Researcher: The target is a UPF0033 domain-containing protein from Aeromonas: MERVDLRALRCPEPLIRVKLWLREAATGETRELLLSDPGSRRDIPRYLTRMGHHWETCEESADHLHLRVQVCHKELL

The starting nanobody, numbered sequentially along its chain, is: QVQLVESGGGLVQAGGSLRLSCAASRRTFSDYTIAWFRQAPGKEREFVAKINGSDGSTTYGDSVKGRFTISRDNAEYLVYLQMDSLKPEDTAVYYCAADAMPFGYDYPEAYDYWGQGTQVTVSS

Backbone model:
Amino acid sequence: MERVDLRALRCPEPLIRVKLWLREAATGETRELLLSDPGSRRDIPRYLTRMGHHWETCEESADHLHLRVQVCHKELL
Amino acid sequence: QVQLVESGGGLVQAGGSLRLSCAASRRTFSDYTIAWFRQAPGKEREFVAKINGSDGSTTYGDSVKGRFTISRDNAEYLVYLQMDSLKPEDTAVYYCAADAMPFGYDYPEAYDYWGQGTQVTVSS
Repeated sequence: MERVDLRALRCPEPLIRVKLWLREAATGETRELLLSDPGSRRDIPRYLTRMGHHWETCEESADHLHLRVQVCHKELL
Repeated sequence: QVQLVESGGGLVQAGGSLRLSCAASRRTFSDYTIAWFRQAPGKEREFVAKINGSDGSTTYGDSVKGRFTISRDNAEYLVYLQMDSLKPEDTAVYYCAADAMPFGYDYPEAYDYWGQGTQVTVSS
């Protein structure tokens, strides 16, 4: 499982990188994300939920958030 | 999930006006940032205007500031682009785009959903 460290980046760059990854990723593909920027830690889980992807917290502290993401592209009828 | 449909494009003489409409699905409209971009043949997609979902604030590209107005009708799930004092250089395909986040940016990579585009042609 690939782990991507985004902790050096500031809002909005982590979210943009996640969006770009999701646009190219296949359903079922997984990735772990390391985030530190408070805006990114708030917005990335919210975005993943809005777009229908699965995510869970692996670890969370005052300094960082470690997420596991599984891509789920749902097609509309 | 979000469907965007542009309308209102057409042929107009320089100095004239057009109003473009962007219809979006009602469920997601009020939280999304909606933007207009345009693309002339052989050129990159250019930011025109946006209206943020969170507070309704607006931003305009320098080339259209003072001439174009973006507005939102949440009851009808519509976003409008009123284009006044049109010039031949405004000729382009105009795209409506939506960002799932309530504060949007002025570059295309930030936008998740795009309409098919509507042609605006301004004759001299």

Modeller: All structures and binding outcomes here are computed predictions, not laboratory measurements.

Researcher: Evaluate D112N in the binder's CDR3: better, worse or equivalent?

Modeller: A worse binder, by prediction. D112 forms salt bridges with the target's K19 and R23, and both hydrogen-bonds to and rests against its Y47. The mutant has no reliable pose. Asparagine is similar in size but neutral, so the charge probably matters. The starting design remains the parent, the best so far.

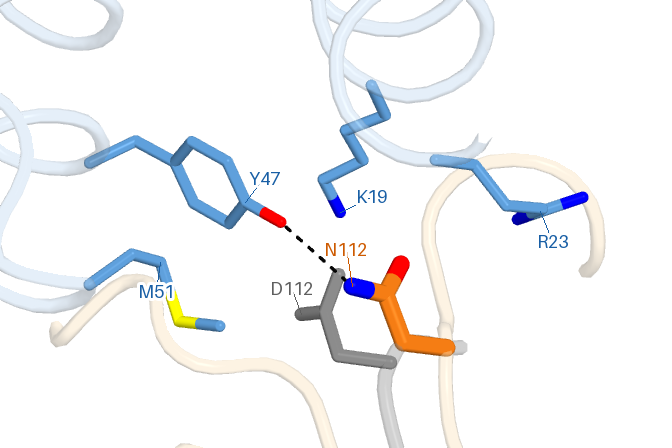
D112N near the target's K19, R23, Y47 and M51, with the old side chain gray, the new one orange and target residues blue. In every panel, a dashed line is a polar contact in that particular model; the text goes by what most predictions agree on, which may be fewer bonds.

Researcher: Does Y105I, also in CDR3, reduce affinity?

Modeller: No, predicted affinity stays about where it is. Tyrosine lies against the target's loop residue P12, while isoleucine touches both P12 and I16. This nonpolar patch seems to accept either a ring or a branched chain. The parent keeps Y105.

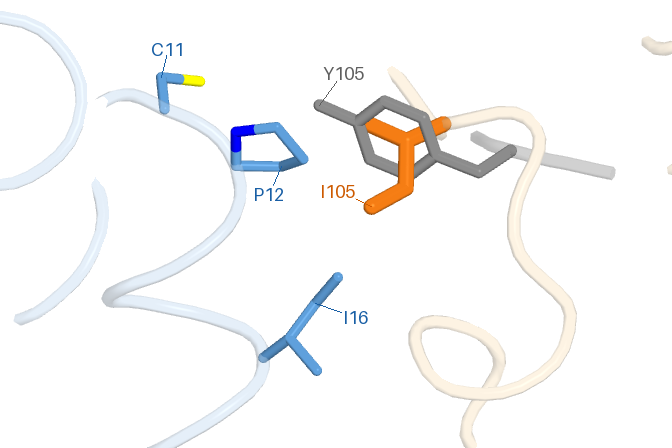
Y105I beside the target's C11, P12 and I16.

Researcher: Imagine a mutant differing from the parent only by M101F and D112V, both in CDR3. How would it compare?

Modeller: Its expected affinity is lower. The parent's M101 nestles against the target's L15, D43 and Y47, and D112 pairs with K19 and R23. The mutant cannot be placed with confidence. Losing the charge at 112 again could explain that, so the effect of phenylalanine is unknown. Neither change is kept.

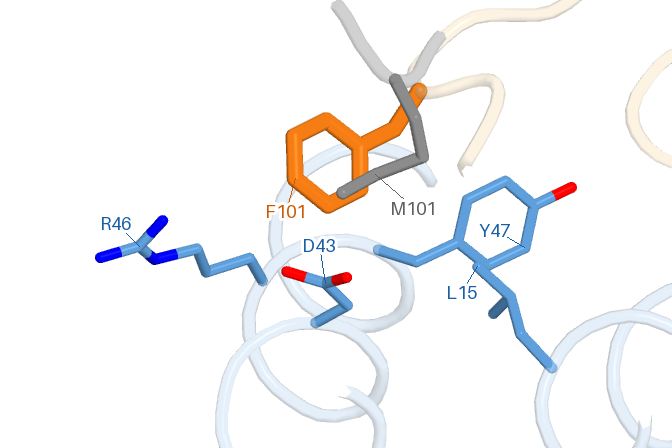
M101F among the target's L15, D43, R46 and Y47.

Researcher: Rate Y113W, at the end of CDR3, as positive, negative or null for affinity.

Modeller: Strongly positive, the prediction says. Tyrosine contacts the target's M51, and the larger tryptophan reaches L76 as well. The binder's Q1 also gains a backbone-to-backbone hydrogen bond with L76, and its M101 meets the target's R46. The broader ring may help by covering more nonpolar surface. This mutant becomes the parent.

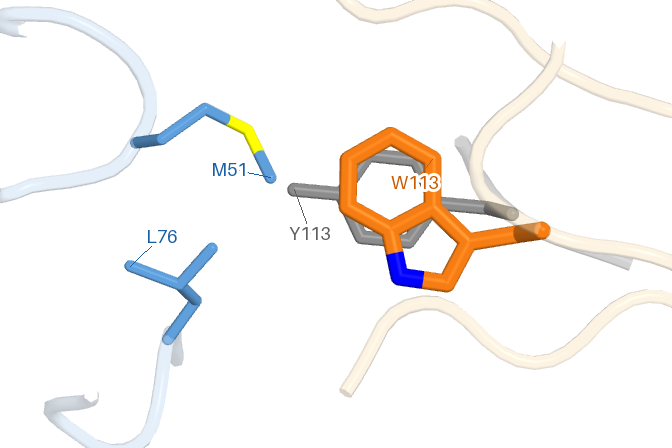
Y113W with the target's M51 and L76.

Researcher: How do you evaluate D99E with A100S, both in CDR3?

Modeller: As a far worse binder in the prediction. In the parent, D99 makes a salt bridge with the target's K19, and the A100 backbone hydrogen-bonds to its R50. No dependable pose emerges for the mutant. Glutamate keeps the charge but may be too long, or serine may be unwelcome; the effects cannot be separated. Both are dropped.

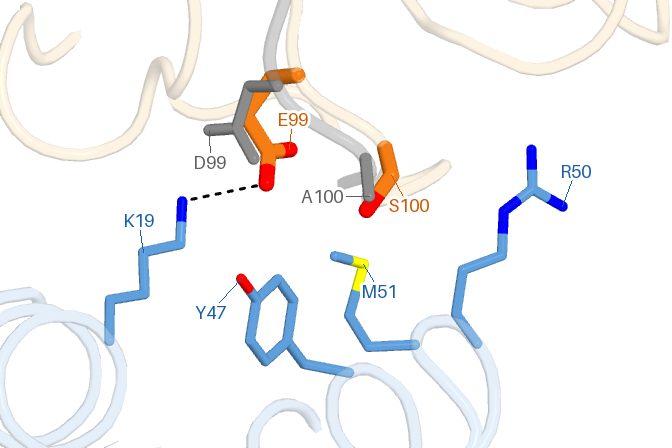
D99E and A100S near the target's K19, Y47, R50 and M51.

Researcher: Does P102E in CDR3 weaken binding?

Modeller: No, modelled affinity is about the same. Proline has no persistent contact here, whereas glutamate forms salt bridges with the target's R46 and R50. The binder's D112 also picks up the target's M51, but the Q1 bond to L76 and the M101 contact with R46 disappear. Gains and losses may cancel, and exposed salt bridges often add little. Proline stays.

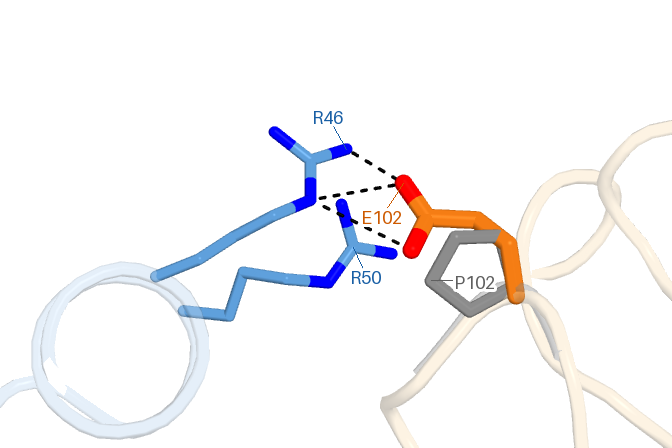
P102E with the target's R46 and R50.

Researcher: Suppose the parent takes Y32P in CDR1 and A110S in CDR3. How does affinity compare?

Modeller: It is predicted to be higher. Y32 only grazes the target's R50, and proline makes no lasting contact. Serine at 110 preserves alanine's backbone hydrogen bond to the target's K19 and adds contact with I16. The binder's F29 settles against R50 and M51, while Q1 loses its bond to L76. Proline might reshape CDR1, but neither change can be credited alone. Both go into the new parent.

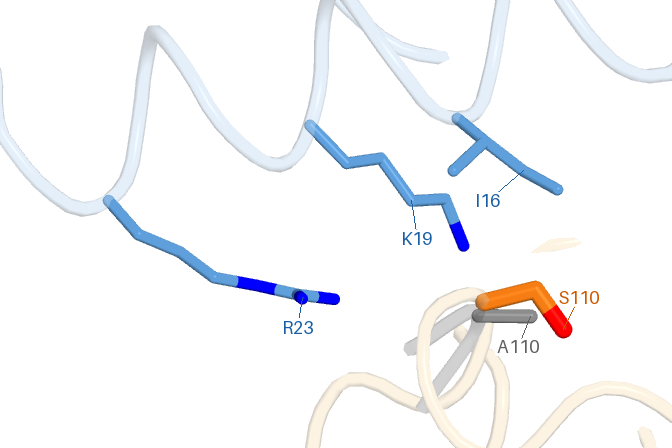
A110S near the target's I16, K19 and R23.

Researcher: Is Y107H, in CDR3, positive, negative or null?

Modeller: Most likely null for predicted affinity. Tyrosine lies against the target's P12 and I16, and the smaller histidine retains only I16. That suggests the P12 contact is dispensable at this position. The parent is unchanged.

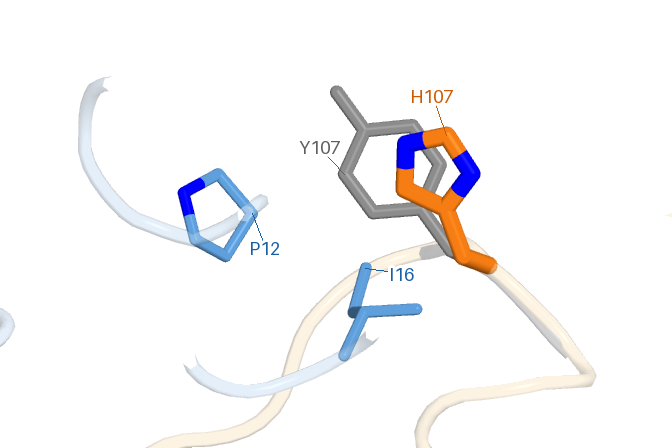
Y107H beside the target's P12 and I16.

Researcher: Evaluate D99N together with D112T.

Modeller: A far worse binder is predicted. The parent's aspartates both pair with the target's K19, and D112 also engages R23 and Y47. With neutral replacements, the binder's position becomes uncertain. Asparagine and threonine can hydrogen-bond, but cannot balance those positive charges, which plausibly explains the drop. Both aspartates stay.

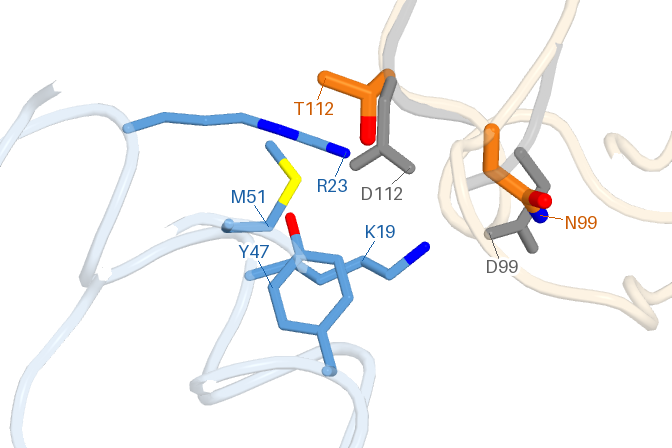
D99N and D112T, with the mutant laid onto the earlier design's pose, near the target's K19, R23, Y47 and M51.

Researcher: Does Y105F lower affinity?

Modeller: No, the computed result is much the same. In this parent, Y105 touches the target's C11 and P12. Phenylalanine keeps only P12, and the binder's S110 loses contact with I16. As with isoleucine, the hydroxyl seems unnecessary, and nonpolar contact with P12 may be enough. The change is not adopted.

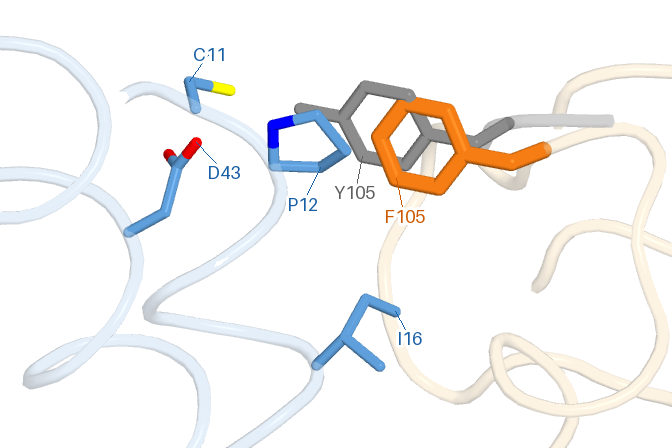
Y105F near the target's C11, P12, I16 and D43.

Researcher: Picture the parent with only Y107F. How would it compare?

Modeller: Its predicted affinity is higher. Tyrosine contacts the target's P12 and I16, phenylalanine just I16, and the binder's S110 again loses I16. Those losses do not explain a gain. Histidine also keeps I16 without improving anything, so perhaps a wholly nonpolar ring suits that isoleucine better than a ring with polar groups. This mutant is the new parent.

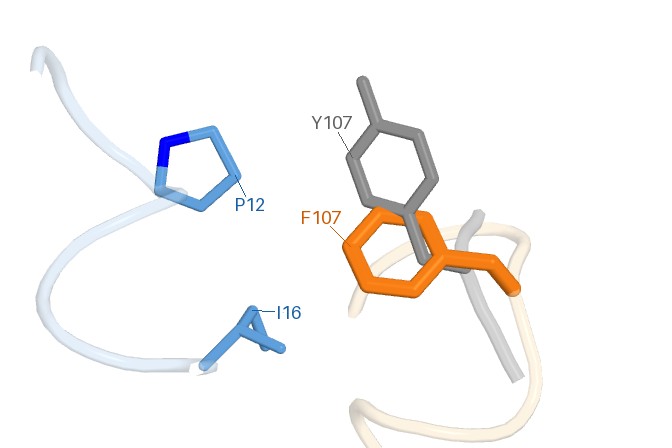
Y107F beside the target's P12 and I16.

Researcher: Rate Y111F, another CDR3 change.

Modeller: Most likely negative for predicted affinity. Either residue hydrogen-bonds to the target's R23 through its backbone, and in the mutant the binder's F107 also reaches P12. The contacts offer no reason for the decline. The hydroxyl might support the loop's shape, but that is conjecture. Y111 is retained.

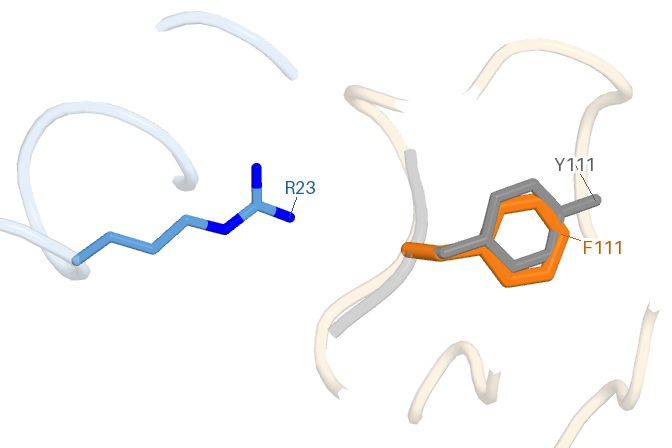
Y111F with the target's R23.

Researcher: Evaluate D99T on its own.

Modeller: A far worse binder, as modelled. Aspartate's salt bridge to the target's K19 is unavailable to threonine, and no trustworthy pose results. This isolates position 99 as important. Every mutant replacing D99 fares badly, which is consistent with a need for a short acidic side chain. The parent stands.

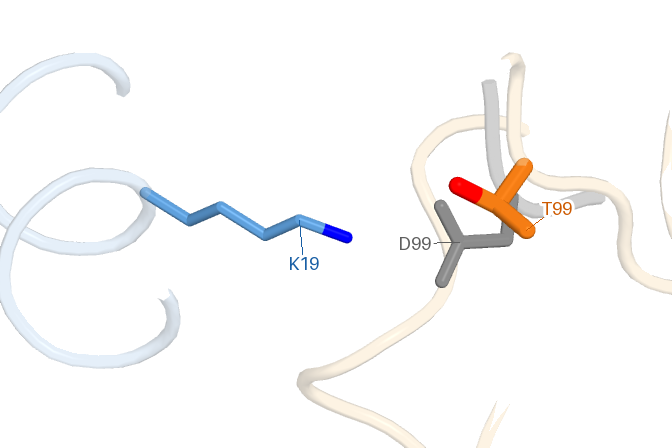
D99T with the target's K19.

Researcher: Does the reversion W113Y reduce affinity?

Modeller: No, it leaves predicted affinity about level. Both rings rest on the target's M51, and in this parent tryptophan no longer reaches L76. Its earlier large advantage may have depended on that extra reach, or on surroundings that have since changed. W113 stays, although tyrosine now appears to serve as well.

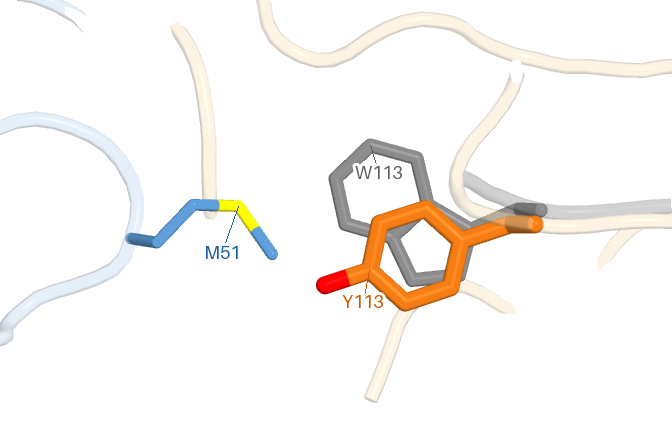
W113Y with the target's M51.

Researcher: Imagine F29N, in CDR1, as the only difference from the parent. What happens?

Modeller: Expected affinity is comparable. Phenylalanine leans on the target's R50 and M51, while asparagine holds no stable contact. The binder's S30 loses its backbone hydrogen bond to R50, and its P102 gains contact with that arginine. These CDR1 contacts may contribute little, or CDR3 may compensate. F29 is kept.

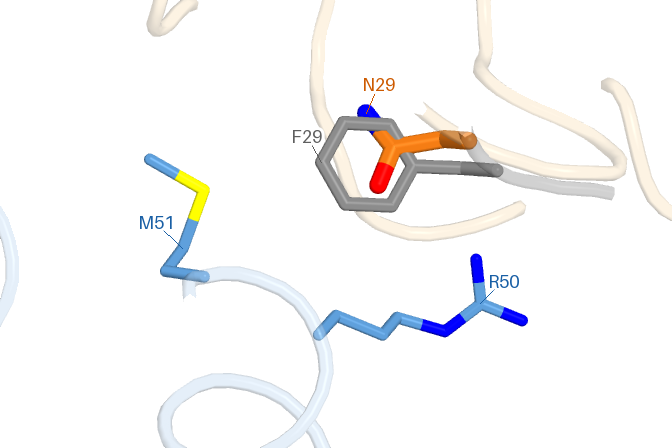
F29N near the target's R50 and M51.

Researcher: Rate P102F: positive, negative or null?

Modeller: Negative, on the prediction. By now proline sits against the target's R46. Phenylalanine gives that up and merely brushes R50, and the binder's S30 loses its bond to R50. A bulky ring may fit poorly by these arginines, whereas glutamate, tolerated earlier, can pair with them. The parent keeps proline.

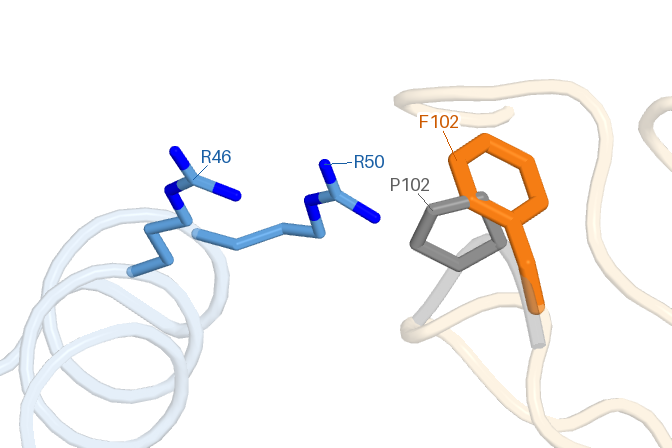
P102F near the target's R46 and R50.

Researcher: Which design is best overall?

Modeller: The one carrying Y32P, Y107F, A110S and Y113W. It has a confidently modelled interface and is predicted to bind far better than the start: QVQLVESGGGLVQAGGSLRLSCAASRRTFSDPTIAWFRQAPGKEREFVAKINGSDGSTTYGDSVKGRFTISRDNAEYLVYLQMDSLKPEDTAVYYCAADAMPFGYDFPESYDWWGQGTQVTVSS

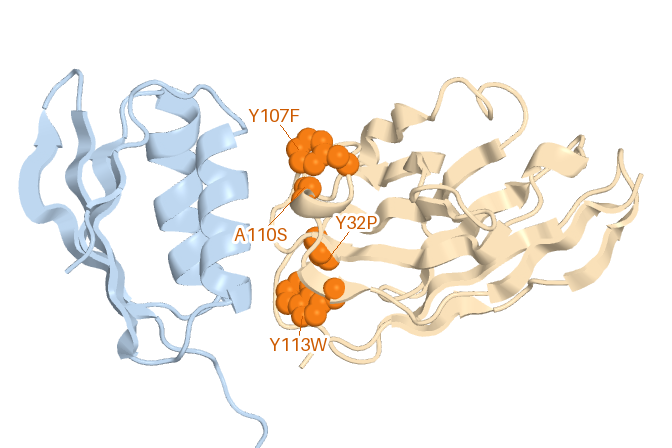
The whole final complex, with the target pale blue, the binder pale orange and side chains that differ from the start as orange spheres.

Researcher: What does this target want from a binder?

Modeller: The predictions chiefly favor aspartates at binder positions 99 and 112, facing the target's K19 and, for D112, R23 and Y47. Around them, the backbone of binder residues 109 to 111 hydrogen-bonds to K19 and R23, the A100 backbone bonds to R50, and M101 lies against D43, R46 and Y47.

On the nonpolar patches, they favor phenylalanine at 107 against the target's I16, and an aromatic at 113 against M51, with tryptophan ahead when it also reaches L76. Position 105 accepts tyrosine, phenylalanine or isoleucine against P12, and position 29 tolerates asparagine. P32 and S110 are supported only as a pair.

They argue against replacing either aspartate, removing the Y111 hydroxyl or putting phenylalanine at 102. Extra contacts alone, even salt bridges, do not ensure better predicted binding.